Nanobody substitutions against a Phascolarctobacterium short-chain dehydrogenase/reductase

This site on the Phascolarctobacterium short-chain dehydrogenase/reductase (SDR) posed a problem of mixed chemistry. Arginines, small polar groups and loop backbone lay among hydrophobic side chains, so a binder had to cover greasy surface without stranding charges or hydrogen-bonding groups. All structures and binding effects here came from computation, and none was measured.

Target sequence: MDKFDFNGKKVLVTGASSGVGREVAILLSAMGAKVVIVARRETELQKTLSLMEGSGHSYRVLDLTDFDGIVETVKDIIAKDGEKLDYIAHCAGLAVPIPLRSMSLANISQIFSSNTYSFMALLKCVAQKRLFNDGGAVVGISSCVGVYGQAANAVYGASKGAMDAFMKSAAKELRPRKIRVNTICPCGIKTEMLANQAVKAIEGDAINELPDYLMLPDKIASIVVALLSDSMQYISGVAIDVDEAKTWED

Starting nanobody (VHH): QVQLVETGGGLVQPGGSLRLSCAASGFIVSEYVNGWARQVPGKGLEWVSYITDYDITGYQDSVKGRFTISRDNAKSTVYLQMNSLKPEDTAVYYCATGDPDAGDFFADASWGQGTQVTVSS

Predicted starting complex, target first:
């Protein structure tokens, strides 16, 4: 029996078409949760659904840059079965380099809409008692870039820093309902495809051993699930560094 | 399964132009972030350009104004038009694609096998 019990709980997972969000959805399903997964691409959501254990799961195609569309989708999720959400894992986001001289309102707006305004829309839903149960929790995936900075990632870092600041106020406002809100701030998440392509790109020897600070998506997903669980009942309003106490590097 | 094949590399004199093509299969290119990175001899992999699923483009400072990324969804192809080429543009160029929802594009991308671009007189 797992140490975390999600039986009878309804969970919304964003960014669930790949990466950390996919791994979170799989883990929650194995722990007895009823999981609703959302992302933009239906084929990838169907793949995630096929990897999940148990029954009663569903998906929605959702563009996270559409603030009002998020709110309407959450309302529809509740309306379909009459069951409120207990947890949200917000794993969606976009990072692309934007050097300072290349900033535009359009590229700033895309990053903030994906990373920051989407989280705000979700917390607007959590604040509504008809949509989200008391005693639940929300975890968002932030970034150490929002804490320490990184060249060419000022817009991305700002979007995650804003997410963290918003989270702290939301956690205080939701405390009377015993709803916990936290973020994690990982540094560099290692993927199998990056390792394989980098080996090919450098003639097969110089990059065979990726830097140790790159983190595996399934290990990050385990931290997300732990923070949602009732075992973490005293942890709320915290942006938690997930970087092994390493000095930030570019 | 995602497969990316780059073509269009070669030898060109400084000031010349090349157009790189990246033939994609297994996905709809307009639903993904698409991009290019390059491996300069003796240096690490560096990003060059990207185009998001919302047609927002980005360029490394050293290539901005000289390179143009584009794509043609009907042909499942991503392009990099490289103008005013310099010796420092000499590299193996890789096409990349990634999930717009999965976080760091260049860290989580699927990559092609690369095409050599050599700029020398």
């Amino acid at each position: 029996m797992d140490k975390f019990d999600f039986n009878g709980k309804k969970v919304l997972v964003t960014g669930a078409s790949s990466g950390v969000g996919r791994e979170v959805a799989i883990l929650l399903s194995a722990m007895g949760a009823k999981v609703v997964i959302v992302a933009r691409r239906e084929t990838e959501l169907q793949k995630t659904l096929s990897l999940m254990e148990g029954s009663g799961h569903s998906y929605r195609v959702l563009d996270l840059t559409d603030f009002d569309g998020i709110v309407e989708t959450v309302k529809d999720i509740i309306a379909k079965d009459g069951e409120k959400l207990d947890y949200i894992a917000h794993c969606a986001g976009l990072a692309v380099p934007i050097p300072l001289r290349s900033m535009s309102l359009a590229n700033i707006s895309q990053i903030f809409s994906s990373n920051t305004y989407s989280f705000m829309a979700l917390l607007k839903c959590v604040a509504q008692k008809r949509l989200f149960n008391d005693g639940g929790a929300v975890v968002g995936i932030s970034s150490c870039v929002g804490v320490y900075g990184q060249a060419a990632n000022a817009v991305y870092g700002a979007s995650k820093g804003a997410m963290d600041a918003f989270m702290k106020s939301a956690a205080k406002e939701l405390r009377p309902r015993k709803i916990r809100v936290n973020t994690i701030c990982p540094c560099g998440i290692k993927t199998e495809m990056l390792a394989n392509q980098a080996v090919k790109a450098i003639e097969g020897d110089a990059i065979n051993e990726l830097p140790d600070y790159l983190m595996l998506p399934d290990k990050i997903a385990s931290i997300v699930v732990a923070l949602l669980s009732d075992s973490m009942q005293y942890i709320s309003g915290v942006a938690i560094d997930v970087d092994e106490a390493k000095t930030w590097e570019d | 399964q995602v497969q990316l094949v780059e073509t269009g590399g070669g030898l060109v004199q400084p000031g010349g132009s090349l157009r790189l093509s990246c033939a994609a299969s297994g996905f709809i290119v307009s639903e993904y972030v698409n991009g290019w990175a390059r491996q300069v001899p003796g240096k690490g992999l560096e990003w060059v350009s990207y185009i998001t699923d919302y047609d927002i483009t980005g360029y490394q400072d050293s290539v901005k104004g000289r390179f143009t990324i584009s794509r043609d969804n009907a042909k499942s192809t991503v392009y990099l038009q490289m103008n005013s080429l310099k010796p420092e543009d000499t590299a193996v160029y890789y096409c990349a694609t990634g999930d717009p929802d999965a976080g760091d594009f260049f860290a989580d991308a699927s990559w092609g096998q690369g095409t050599q671009v050599t700029v020398s007189s």

Numbering ran sequentially along each chain, with no antibody scheme. Each trial modified the incumbent, the best design up to that point, and was compared with it. Residues are the binder's unless assigned to the target.

Trial 1 combined Y50F in CDR2 with F106L in CDR3. The variant's predicted hold on the target was much weaker. Both original rings had rested on the target's P97, and Y50 had also hydrogen-bonded to its backbone, which a phenylalanine side chain cannot do. No reliable pose emerged to separate the effects.

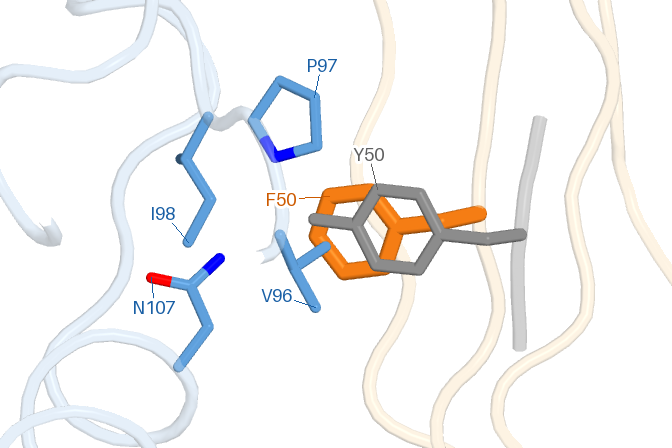
Y50F near target V96 and P97, with the old side chain gray, the new one orange and target residues blue. Only one of the repeated predictions is pictured each time, with dashes for its possible hydrogen bonds; the description keeps to bonds found in a majority of the models.

Trial 2 paired Y54F in CDR2 with P100T in CDR3. Affinity was expected to decrease. Y54 had hydrogen-bonded to the target's D63 and T65, while P100 lay against the target's R40. Losing the hydroxyl or the proline's rigidity could have mattered, but the variant could not be placed with confidence.

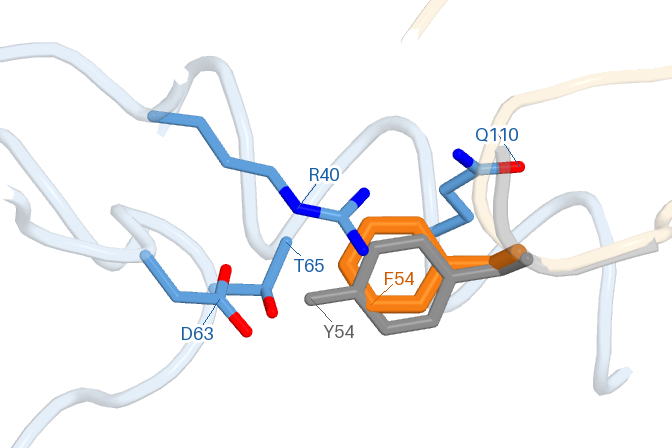
Y54F beside target D63, T65 and Q110.

Trial 3 made Y50N, Y54F and, in CDR3, S110T. Computed affinity appeared far lower than the incumbent's. S110 had only grazed the target's M193, so removing both hydrogen-bonding tyrosines seemed the likelier cause, though the pose was too uncertain to tell.

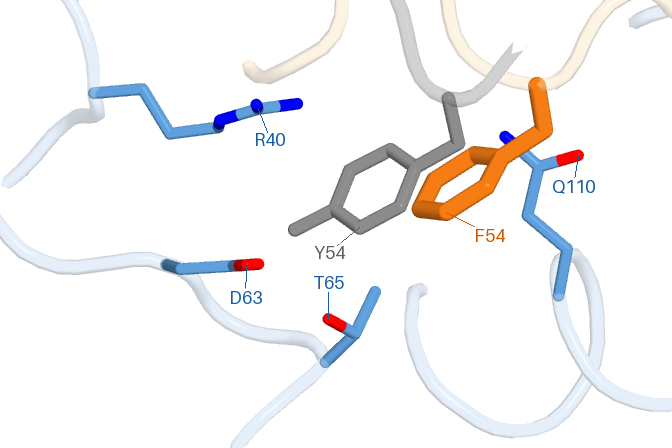
Y54F with target R40, D63, T65 and Q110.

Trial 4 joined F106L with D108N, both in CDR3. The modelled hold was weaker. F106 had covered the target's P97, whereas D108 scarcely reached the target's T191. Leucine may have matched the proline less well than a flat ring did, but there was no dependable pose to check.

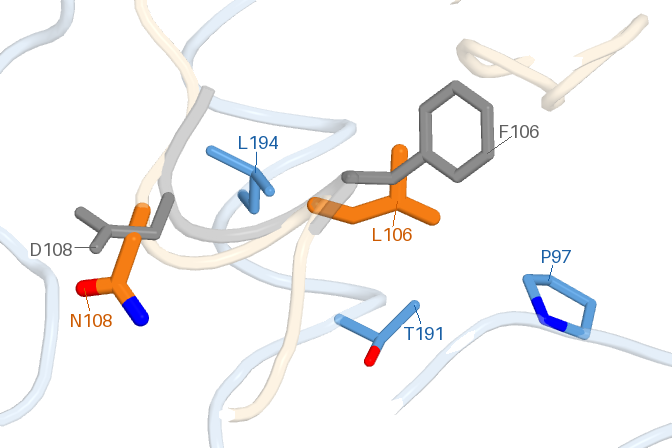
F106L and D108N near target P97, T191 and L194.

Trial 5 introduced Y50F, Y54P and, in CDR3, F105I. Affinity was predicted to fall. Both tyrosine hydroxyls were gone, proline constrained CDR2, and a branched side chain replaced the ring that had lain on the target's V96. The new contacts remained unresolved, and the starting design was still the incumbent.

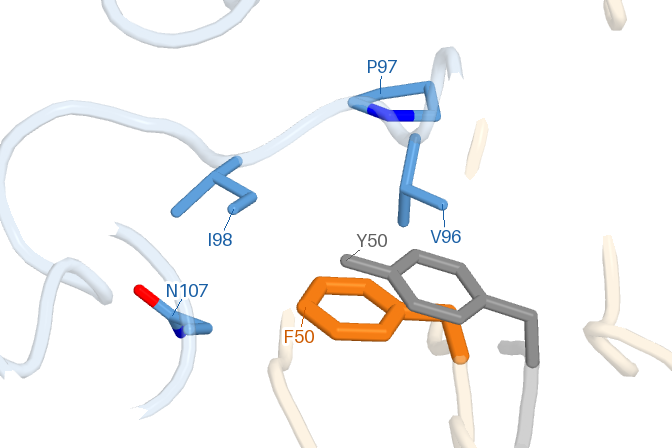
Y50F with target V96, P97, I98 and N107.

Trial 6 combined D104E and D108Y in CDR3. Predicted affinity was higher than the incumbent's. E104 kept the aspartate's contact with the target's A95, while Y108 turned a marginal position into one that packed against the target's L210 and L214. The pose shifted, bringing A107 onto that same L214 and V33 onto the target's L94. Added hydrophobic contact plausibly helped, although neither substitution was tested alone. Both were carried forward.

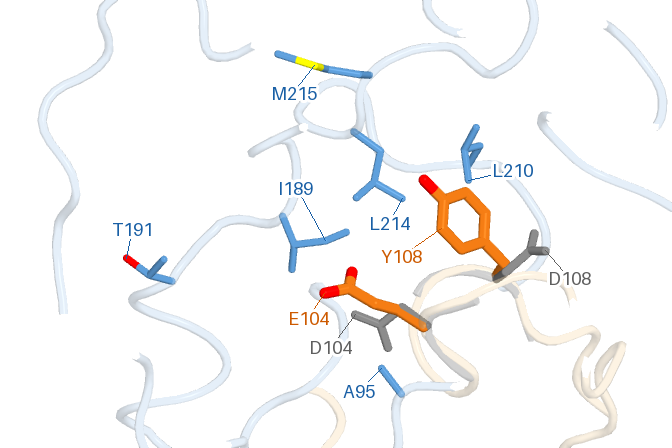
D104E and D108Y among target A95, T191, L210 and L214.

Trial 7 made Y32T in CDR1, D53E in CDR2 and G103S in CDR3. The computed hold was much weaker. Y32 had hydrogen-bonded to the target's R41, D53 had formed a salt bridge with its R40, and G103 had paired backbone to backbone with its G93 and A95. Altered reach or crowding could have disturbed any of these, but no trustworthy pose was found.

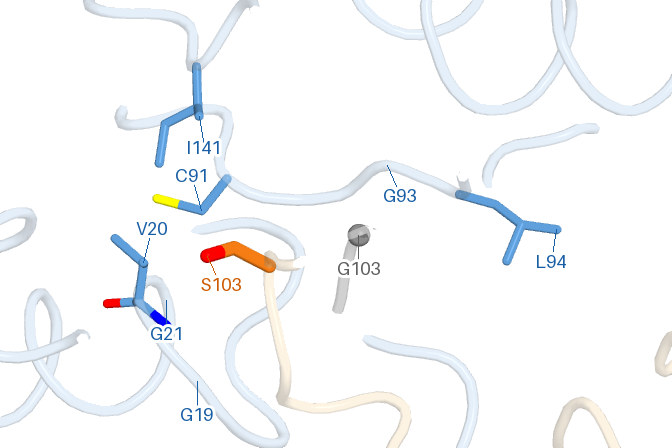
G103S laid onto the earlier design's pose, near target C91, G93 and L94.

Trial 8 changed CDR3 with P100L, D101S and Y108F. Affinity was expected to drop sharply. P100 had made only glancing contact, D101 had sat against the target's A92 and bonded through its backbone to the target's G93, and Y108 had covered target leucines. The loop may have lost its shape, though the variant's placement was uncertain.

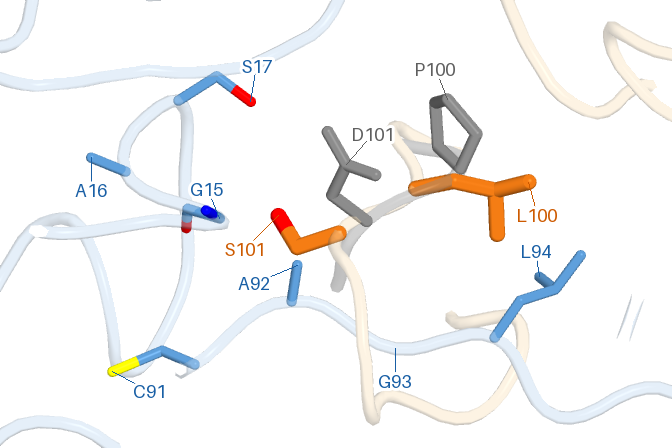
D101S and P100L laid onto the earlier design's pose, near target S17, A92 and G93.

Trial 9 paired Y59F in CDR2 with D101R. Modelled affinity was far lower. Y59 had only brushed the target's P99 and S102. D101R put a long, positive side chain near the target's R40, making repulsion or crowding plausible, but no firm pose supported either.

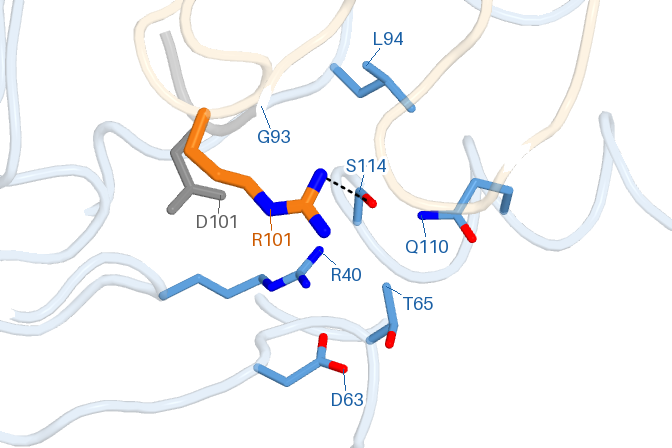
D101R with target R40, D63, G93 and L94.

Trial 10 paired I56T in CDR2 with D101F. The predicted hold weakened greatly. Threonine offered less hydrophobic surface where I56 had met the target's A106 and N107, and phenylalanine brought bulk to the loop beside the target's A92. The pose was again unreliable. Small, positive and aromatic replacements for D101 had all fared poorly, always alongside other substitutions.

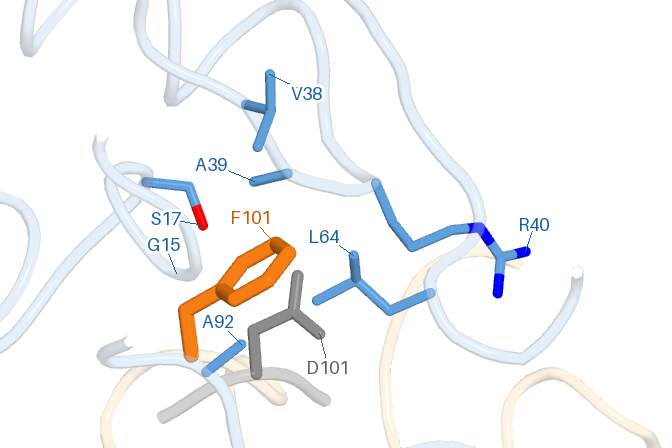
D101F laid onto the earlier design's pose, near target S17, A39, R40 and A92.

Trial 11 tested Y54H alone. Affinity was predicted to increase greatly. Histidine kept the hydrogen bonds to the target's D63 and T65 and the packing on its T65 and Q110, while giving up contact with its R40. As the pose shifted, P100 settled against that arginine, and several hydrophobic contacts from trial 6 lapsed. A smaller ring that could still hydrogen-bond apparently suited this polar spot better. H54 entered the incumbent.

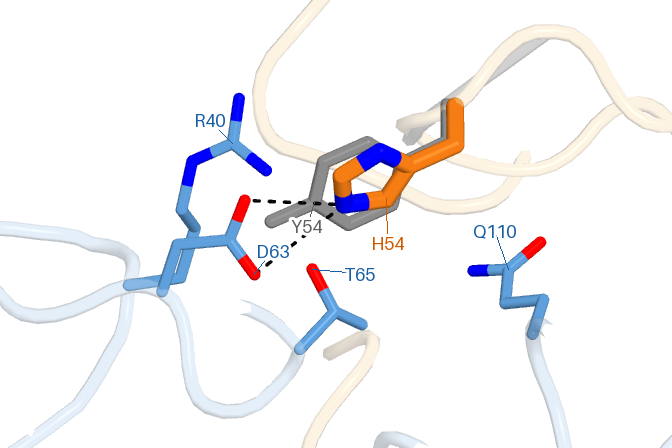
Y54H among target R40, D63, T65 and Q110.

Trial 12 combined the reversal H54Y with E104Y and S110T. Computed affinity was lower than the incumbent's. Y54 bonded to the target's D63 but no longer to its T65, Y104 added packing on the target's I189, and T110 made little contact. D101 also lost its hydrogen bond to the backbone of the target's R40. The result fitted a preference for histidine at 54 without isolating it.

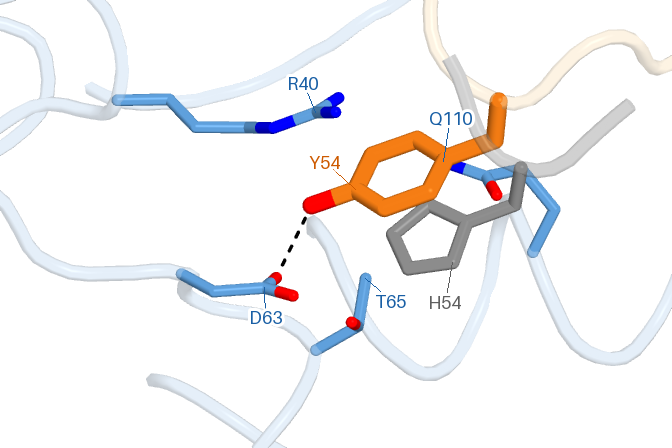
H54Y among target R40, D63, T65 and Q110.

Trial 13 made D53W with F106K and A107N in CDR3. The modelled hold was much weaker. W53 packed on the target's R40, D63 and L94 but forfeited the salt bridge. K106 left the target's P97, N107 met the target's T191, and D101 lost its backbone bond to the target's G93. The new packing apparently could not repay these losses.

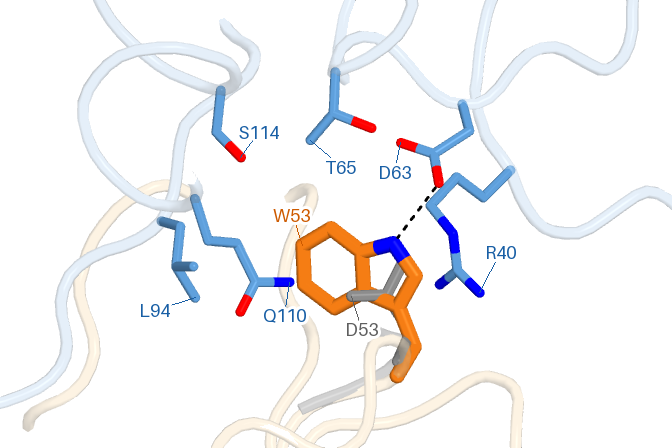
D53W beside target R40, D63 and L94.

Trial 14 tested Y50I alone. Affinity was expected to decrease steeply. Isoleucine still packed on the target's V96 and P97 but could not hydrogen-bond to the P97 backbone. The pose moved, and F105 lost its backbone bond to the target's A95. The position seemed to need tyrosine's combination of ring, reach and hydroxyl, which the earlier phenylalanine and asparagine also lacked.

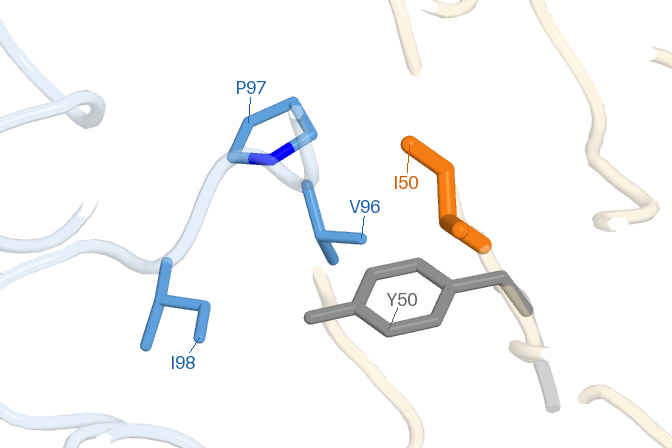
Y50I against target V96, P97 and I98.

Trial 15 combined Y32V, Y50F and, in CDR2, T52V. Predicted affinity was far lower. Each substitution removed a hydroxyl, and the respective hydrogen bonds to the target's R41, P97 and Q110 disappeared. F50 extended its packing to the target's I98, but in the shifted pose H54 lost its bonds to the target's D63 and T65. Nonpolar replacements seemed a poor trade here.

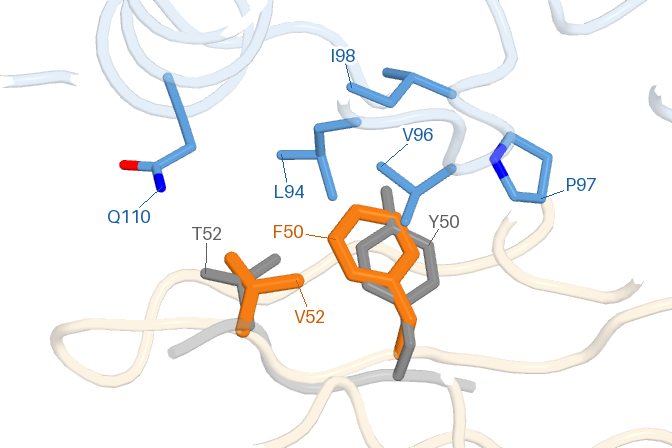
Y50F and T52V near target V96, P97, I98 and Q110.

Trial 16 made I56M and Y59N in CDR2 and A109V in CDR3. The computed hold was stronger. The longer, flexible M56 kept contact with the target's N107 and Q110 and exchanged its A106 for I111. N59 remained peripheral, and V109 had no persistent contact. The pose shifted, letting E104 hydrogen-bond to the target's S143 as T52 and D53 lost their bonds to its Q110. Either the new packing or the repositioning could have helped, and all three substitutions were kept.

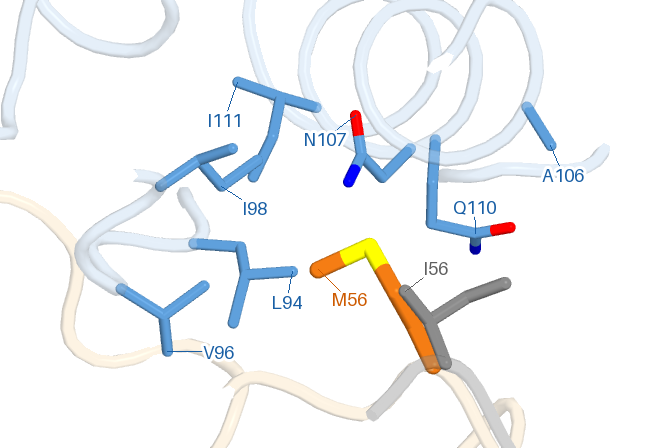
I56M among target A106, N107, Q110 and I111.

Trial 17 paired G103V with F105N in CDR3. Affinity was predicted to fall sharply. In the incumbent, F105 now sat among the target's V20, I141, P186, G188 and I220, whereas N105 packed only on the target's I189. V103 gained packing but lost glycine's backbone bond to the target's G93, and E104 lost its bonds to the target's S143 and Y156. Vacating a hydrophobic pocket and crowding the loop were both plausible causes.

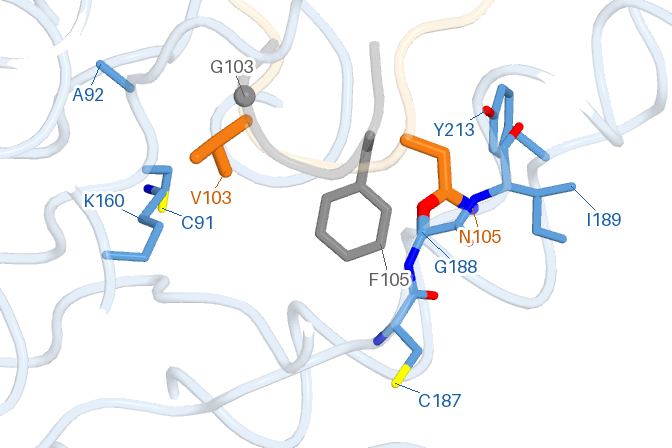
G103V and F105N near target C91, A92, G188 and I189.

The best design overall was that of trial 16, carrying Y54H, I56M, Y59N, D104E, D108Y and A109V. It had a confidently modelled interface and was predicted to bind far better than the start.

Final sequence: QVQLVETGGGLVQPGGSLRLSCAASGFIVSEYVNGWARQVPGKGLEWVSYITDHDMTGNQDSVKGRFTISRDNAKSTVYLQMNSLKPEDTAVYYCATGDPDAGEFFAYVSWGQGTQVTVSS

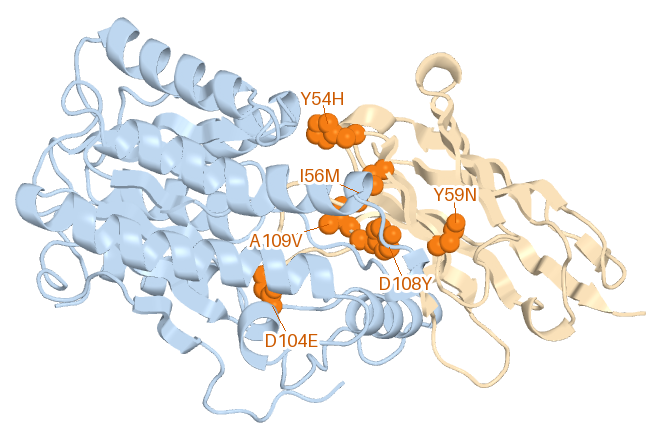
The final complex, with the target pale blue, the binder pale orange and side chains that differ from the start as orange spheres.

The predictions favored polar groups of the right reach, with hydrophobic packing around them. The clearest evidence, from single substitutions, was for a compact hydrogen-bonding histidine at 54 facing the target's D63 and T65, and for tyrosine at 50, covering the target's V96 and P97 while bonding to the backbone.

Other preferences rested on combined substitutions and modelled contacts. Acidic D53 and D99 met the target's R40 and R41, supported by Y32, and flexible M56 reached the target's I111. In CDR3, the predictions favored D101 and a tiny G103 along the target's G93, E104 bonded to its S143 and Y156, and aromatic F105 in the pocket by its V20 and I141. They disfavored variants that stripped hydroxyls from bonded positions, replaced the acids at 53 or 101, enlarged G103, or put polar side chains in place of F105 or F106.